The target is an unannotated protein from Verrucomicrobiota, or possibly one domain of it.

Target sequence: MKFLEKLFSAEQGSSLHGQLQQPEREAIVDLLLLAVYIDNHLSLSETSEFDSATEALGWESMTGPSIYINTATNRARDVRLSEDATAEFIRFAAQRLTSAGSKERALVLLNRLLMSDGKTDKEKAFFSQVEGTFAS

Starting nanobody, numbered sequentially along the chain: DVQLVESGGGLVQPGGSLRLSCAASGDTSGIISSGWYRQAPGKQRELVATIFRSGTALYADSVKGRFTISRDNAKNTVYLQMNSLRPEDTAVYYCNAIALVGGVDDVHYWGQGTLVTVSS

Predicted structure:
Amino acid sequence: MKFLEKLFSAEQGSSLHGQLQQPEREAIVDLLLLAVYIDNHLSLSETSEFDSATEALGWESMTGPSIYINTATNRARDVRLSEDATAEFIRFAAQRLTSAGSKERALVLLNRLLMSDGKTDKEKAFFSQVEGTFAS
Amino acid sequence: DVQLVESGGGLVQPGGSLRLSCAASGDTSGIISSGWYRQAPGKQRELVATIFRSGTALYADSVKGRFTISRDNAKNTVYLQMNSLRPEDTAVYYCNAIALVGGVDDVHYWGQGTLVTVSS
């Protein structure tokens, strides 16, 4: 089982996981994809397995998650090269996470992703940047 | 296993203050965030405030500027300072902790709740 599938398909007793709205699920996927491409520890093959992972988020788009993931992957790859573009990307994700509860869930998922590979300086900085944006 | 015990709830007039405490016991090494949810009668349970291991805090918009979450790591205790209380803050307040168990599972631990009543 691949790493991202394991993170998203793990059985959880939390009643809060399935209460996200579609724009919030998209924001979480955006942040997870950005984390994958900022962190050289994770491979591109992990992003191609987001299909089953997005169903665990309760994905509701008529077009399905694969089209969104392909488009979001291109955006994440483009923005990671610029600190200003990265900051705007994170800010846009924060705007779509409309409650403290949805932001908490996003940070928990990011924490699972980033901590499972061990923490690099890039991973720590990225997580702190997301935290700072969510708390502002 | 983690056990959470809340204290500090009670009856207070509008504009008053209360401080809630949540003491954690057991194996707390996996906890990544701790905080407070509340549930008013007939409403869904909602996040009030949470503090991550890094010290970063998130607040519901309805309590921002009035409530402050803090943590005393030596006592394994999280506090919610509630100022400028309003009748709409009346609810049962639940302490919550989120832990990563086995490296991949996020487990929520809940206290039994403490009632806060804000009434004139």
């Amino acid at each position: 089982m691949k790493f991202l599938e394991k993170l998203f398909s793990a059985e959880q007793g939390s009643s809060l996981h399935g209460q996200l709205q579609q724009p919030e699920r998209e924001a979480i996927v955006d942040l997870l994809l950005l984390a994958v491409y900022i962190d050289n520890h994770l491979s591109l093959s992990e992003t191609s397995e987001f299909d089953s992972a997005t169903e665990a988020l309760g994905w509701e788009s008529m077009t399905g998650p694969s089209i969104y993931i392909n488009t979001a992957t291109n955006r994440a790859r483009d923005v990671r090269l610029s600190e200003d573009a990265t900051a705007e990307f994170i800010r846009f994700a924060a705007q779509r996470l409309t409650s403290a509860g949805s932001k908490e869930r996003a940070l928990v998922l990011l924490n699972r992703l980033l901590m499972s590979d061990g923490k690099t300086d890039k991973e720590k900085a990225f997580f702190s940047q997301v935290e700072g944006t969510f708390a502002s | 296993d983690v056990q959470l015990v809340e204290s500090g709830g009670g009856l207070v007039q509008p504009g008053g203050s209360l401080r809630l405490s949540c003491a954690a016991s057991g194996d707390t090494s996996g906890i990544i965030s701790s905080g407070w949810y509340r549930q008013a009668p007939g409403k869904q349970r909602e996040l009030v405030a949470t503090i991550f291991r890094s010290g970063t805090a998130l607040y519901a918009d309805s309590v921002k500027g009035r409530f402050t979450i803090s943590r005393d790591n030596a006592k394994n205790t999280v506090y919610l300072q509630m100022n400028s209380l309003r009748p709409e803050d009346t609810a049962v307040y639940y302490c919550n902790a989120i832990a990563l168990v086995g490296g991949v599972d996020d487990v929520h631990y809940w206290g039994q709740g403490t009632l806060v009543t804000v009434s004139s």

Every structure and binding outcome here is computed; nothing has been measured.

## Step 1: I32S, Y59W and I98K

The binder's Ile32 (CDR1) rests against target Val108 and Asn111, its Tyr59 (CDR2) grazes Ala100, and its Ile98 (CDR3) meets Glu104 and Val108. Do these substitutions make a stronger or a weaker candidate?

Prediction: Much weaker, with no reliable binding pose. Putting polar residues beside target Val108 may remove hydrophobic packing, but no single substitution can be blamed.

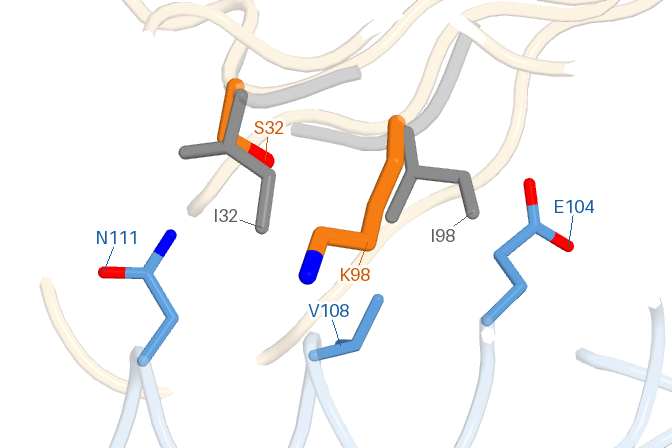
I98K and I32S overlaid on the earlier pose near target Glu104, Val108 and Asn111, with old side chains gray, new ones orange and target residues blue. Only one of the repeated predictions is pictured each time, with dashes for its possible hydrogen bonds; the description keeps to bonds found in a majority of the models.

## Step 2: I32T, T56S and V107Y

Besides Ile32, this changes the binder's Thr56 (CDR2), which leans on target Glu131, and Val107 (CDR3), which has no consistent contact. Would the grip suffer?

Prediction: Yes, badly. No dependable pose emerges, and the three effects cannot be separated here.

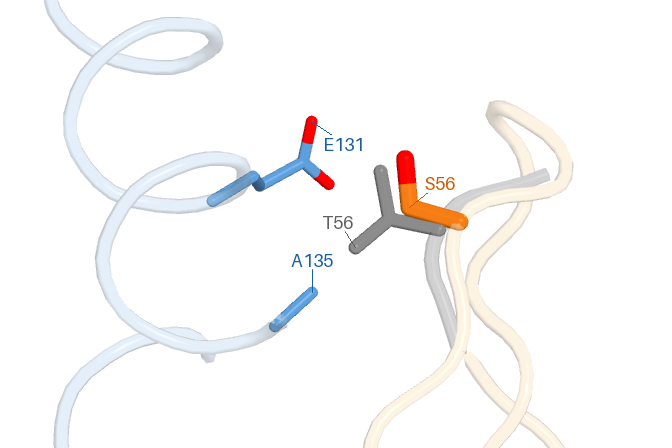
T56S overlaid on the earlier pose near target Glu131 and Ala135.

## Step 3: T56S

Now only the binder's Thr56, beside target Glu131, changes. True or false: this variant binds less tightly than the current lead, still the starting design.

Prediction: True, by a wide margin, and the pose is uncertain. Serine keeps the hydroxyl but lacks threonine's methyl group, which probably supplies packing or local rigidity. This substitution alone could account for step 2.

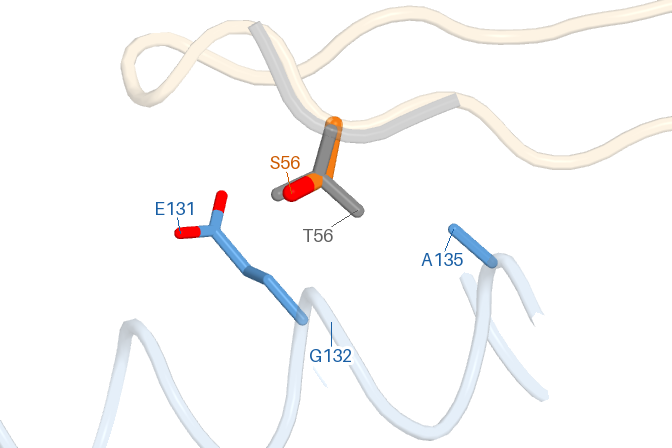
T56S near target Glu131, Gly132 and Ala135.

## Step 4: D106N

The binder's Asp106 (CDR3) touches target Val108 and forms a salt bridge with Arg112. Is asparagine a stronger or a weaker choice?

Prediction: Far weaker, without a trustworthy pose. Asparagine is nearly the same shape but neutral, so the lost charge is the likely cause.

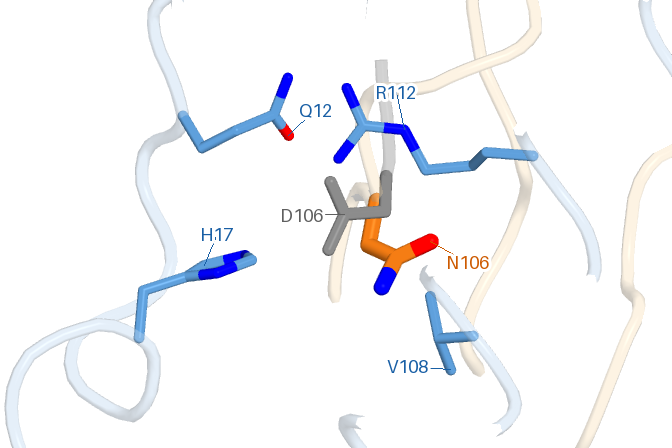
D106N overlaid on the earlier pose near target Val108 and Arg112.

## Step 5: G103R

The binder's Gly103 (CDR3) makes no lasting contact with the target. Would arginine here hurt binding?

Prediction: No, it would improve it, and this becomes the current lead. The arginine only brushes target Arg112 and Ser116, hardly enough to explain the gain. Replacing a flexible glycine may steady the loop.

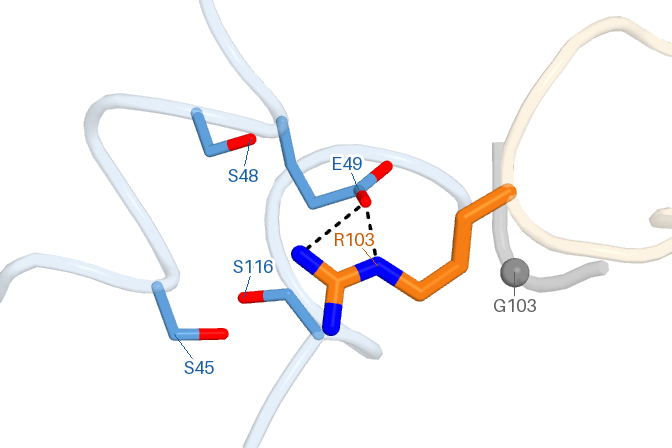
G103R near target Ser45, Glu49 and Ser116, with the old binder overlaid on the new pose.

## Step 6: D105S, D106Y and H108R

In the current lead's CDR3, Asp105 skims target Arg112, Asp106 touches Val108, and His108 has no regular partner. True or false: this variant binds less tightly.

Prediction: True, much less tightly. The binder's Tyr106 meets target Leu7 and Arg112 and hydrogen-bonds to Asn111, its Arg108 forms a salt bridge with Glu104, and its Ser105 grazes Phe3 and Arg112.

However, the pose shifts: binder Ile32 and Leu100 lose target Asn111, and Leu100 also loses Arg112. The new contacts apparently cannot make up for the disrupted fit and lost negative charge.

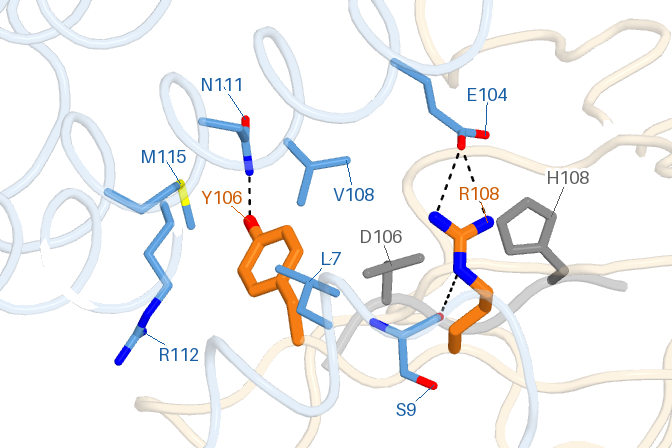
D106Y and H108R near target Leu7, Glu104, Asn111 and Arg112.

## Step 7: D106Y

This time only the binder's Asp106, against target Val108, changes. Is the tyrosine variant stronger or weaker?

Prediction: Much weaker, with no settled pose. Like asparagine, tyrosine removes a negative charge near the target's arginines, which may matter more than its bulk.

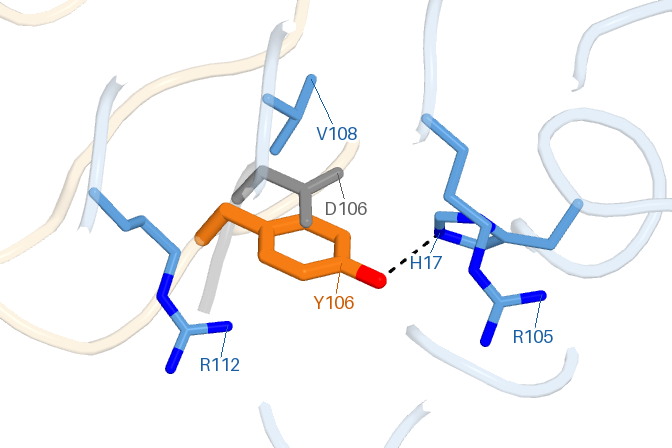
D106Y near target Arg105, Val108 and Arg112.

## Step 8: D106S

Would a small serine in place of that same Asp106, beside target Val108, loosen the grip?

Prediction: Yes, severely, and again no clear pose forms. Small, similar-sized and large neutral residues all fare poorly, pointing to charge as the requirement.

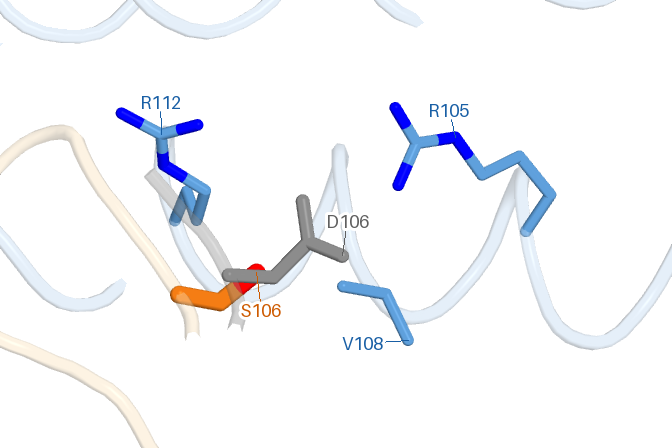
D106S overlaid on the earlier pose near target Arg105, Val108 and Arg112.

## Step 9: F52L

The binder's Phe52 (CDR2) lies against target Glu104 and Leu107. True or false: leucine here binds less tightly.

Prediction: True, far less tightly, with no credible pose. Leucine is also hydrophobic, but it probably cannot cover this helix surface as a broad, flat ring does.

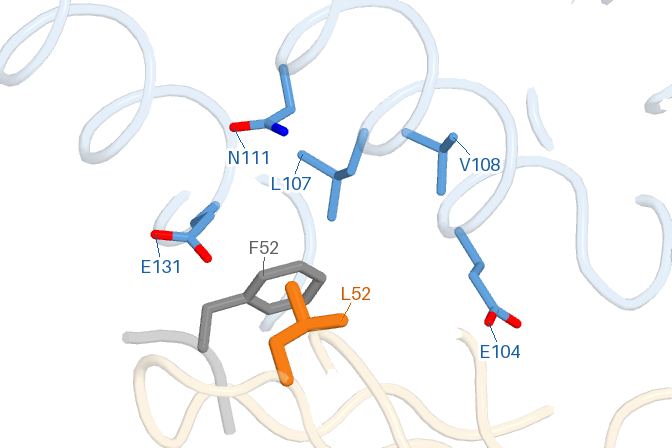
F52L near target Glu104 and Leu107.

## Step 10: L100V, V101Y and G102S

In CDR3, the binder's Leu100 contacts target Asn111 and Arg112, while Val101 and Gly102 have no stable partners. Is this variant a stronger or a weaker candidate?

Prediction: Stronger, and all three substitutions join G103R in the current lead. Binder Val100 now sits against target Arg112 and Met115. Tyr101 lightly touches Met115, as does Ser102, which also brushes Arg112.

The binder's Arg103 gains packing with target Phe3 and Met115 too. The loop seems to fit better around that methionine, though the credit belongs to the group.

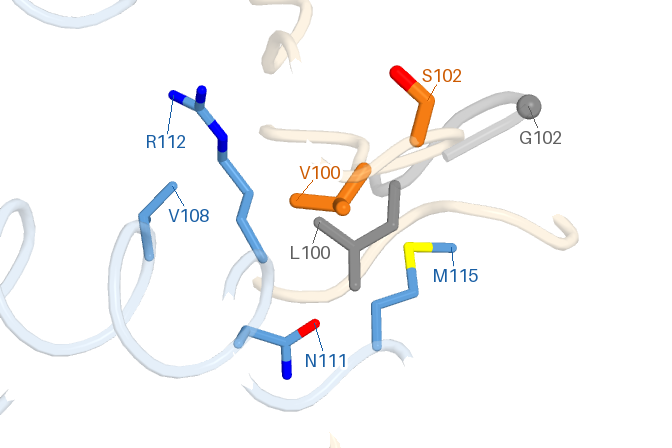
L100V and G102S near target Asn111, Arg112 and Met115.

## Step 11: L58Y

The binder's Leu58 (CDR2) nestles among target Lys103, Glu104, Phe134 and Ala135. Would tyrosine hurt the grip?

Prediction: Yes, greatly. The ring reaches target Leu107 and keeps Phe134 but gives up leucine's other partners. Binder Ser33 gains a hydrogen bond to Glu104, while binder Leu47 loses Gly101 and Glu104, and Thr56 loses Glu131. Tyrosine is probably too large to fit without displacing its neighbors.

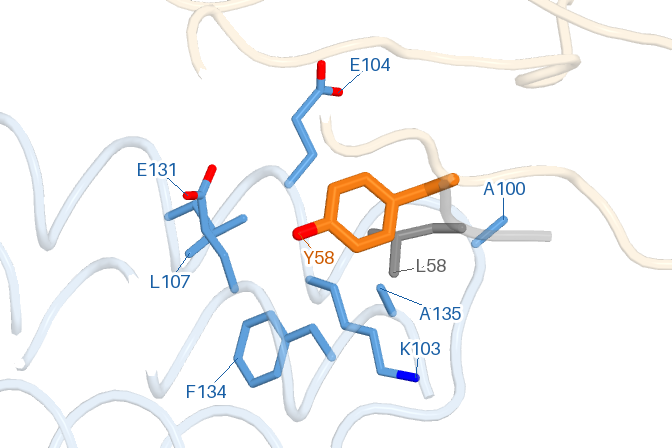
L58Y near target Lys103, Glu104, Leu107, Phe134 and Ala135.

## Step 12: L58D, I98A and D106Y

The binder's Leu58 sits by target Phe134, and its Ile98 by Glu104 and Val108. Its Asp106 now forms salt bridges with target Arg105 and Arg112. True or false: this variant binds less tightly.

Prediction: True, by a lot, and no pose is convincing. D106Y was already damaging alone in an earlier lead. Losing two hydrophobic side chains may add to the harm, but their share is unknown.

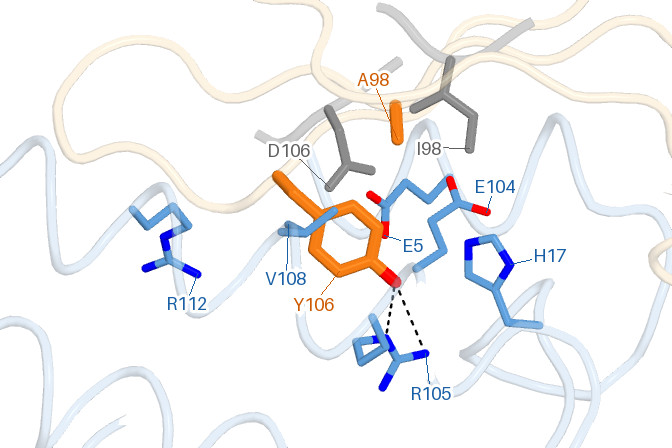
D106Y and I98A near target Glu104, Arg105, Val108 and Arg112.

## Step 13: R103S

The binder's Arg103 lies along target Phe3 and Met115, and its backbone hydrogen-bonds to Arg112. Is serine stronger or weaker?

Prediction: Neither; it seems equivalent, and the current lead keeps arginine. Serine preserves the backbone bond and contacts target Ser116 instead. This suggests that backbone position matters more here than a long, charged side chain.

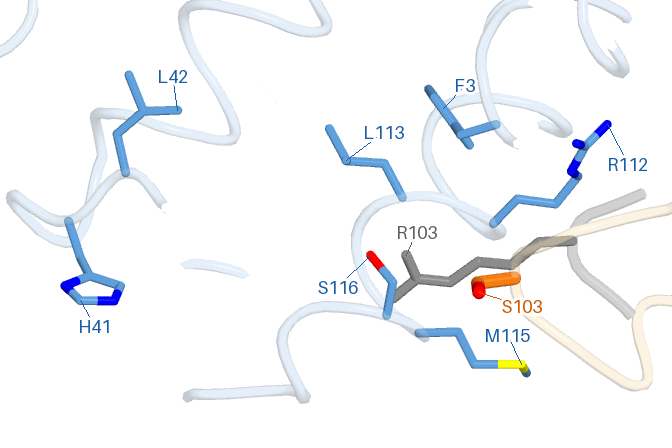
R103S near target Phe3, Arg112, Met115 and Ser116.

## Step 14: D106E

The binder's Asp106 pairs with target Arg105 and Arg112 and presses against Val108. Would glutamate hurt binding?

Prediction: No, binding should hold steady, and the current lead is unchanged. Glutamate keeps the salt bridges and packing, although binder Val104 loses its backbone hydrogen bond to Arg112. Negative charge appears to matter more than exact length.

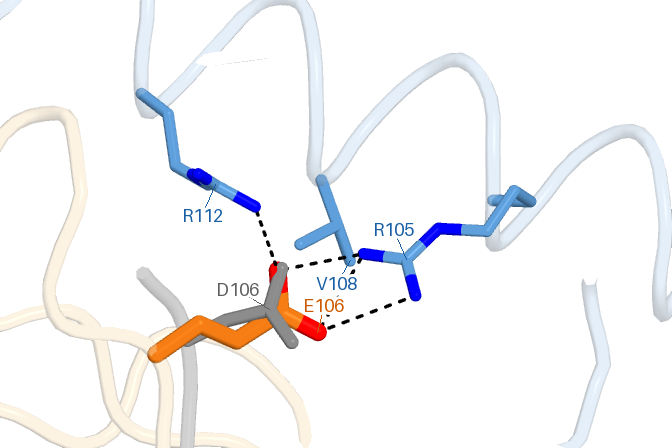
D106E near target Arg105, Val108 and Arg112.

## Step 15: T50N, F52L and Y59W

In CDR2, the binder's Thr50 touches and hydrogen-bonds to target Glu104, Phe52 covers Glu104 and Leu107, and Tyr59 grazes Ala100. True or false: this variant binds less tightly.

Prediction: True, much less tightly, with no reliable pose. F52L could be enough, given step 9, so this says little about the other two substitutions.

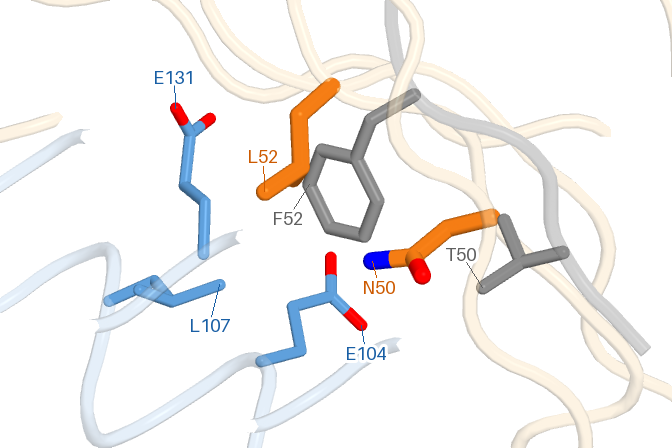
F52L and T50N near target Glu104, Leu107 and Glu131.

## What the target wants

The best design is the one from step 10, carrying L100V, V101Y, G102S and G103R. It has a confidently modelled interface and is predicted to bind far better than the start.

Final sequence: DVQLVESGGGLVQPGGSLRLSCAASGDTSGIISSGWYRQAPGKQRELVATIFRSGTALYADSVKGRFTISRDNAKNTVYLQMNSLRPEDTAVYYCNAIAVYSRVDDVHYWGQGTLVTVSS

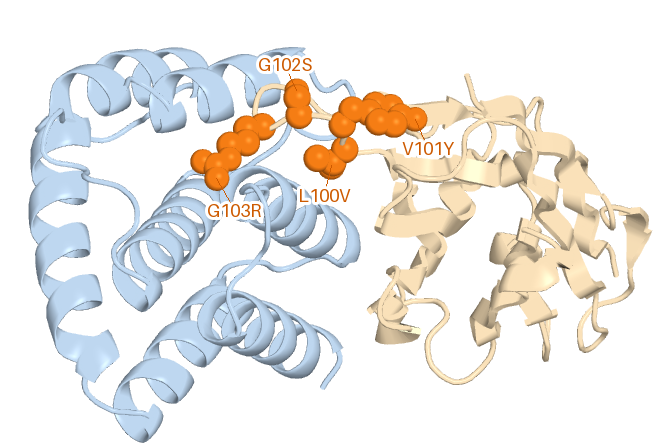
The final complex, with the target pale blue, the binder pale orange and the changed side chains as orange spheres.

The predictions favor keeping the contacts around the target helix that holds Glu104, Leu107 and Val108. The binder's Tyr37 and Thr50 hydrogen-bond to Glu104, with Leu47 packed alongside, and its Ile32 and Ile98 cover Val108, though none of these was changed alone. CDR2 appears to need an aromatic ring at 52, leucine's compact fit at 58, and threonine at 56, which meets target Glu131 along with binder Ser54.

In CDR3, the predictions favor aspartate or glutamate at 106, facing target Arg105 and Arg112. The gains come at binder positions 100 to 103, where Val-Tyr-Ser followed by arginine or serine lies near target Arg112 and Met115.

They argue against a neutral residue at binder position 106, trimming Phe52 or Thr56, and enlarging Leu58 to tyrosine. More broadly, they favor building on loop residues that make little contact while leaving the established packing in place.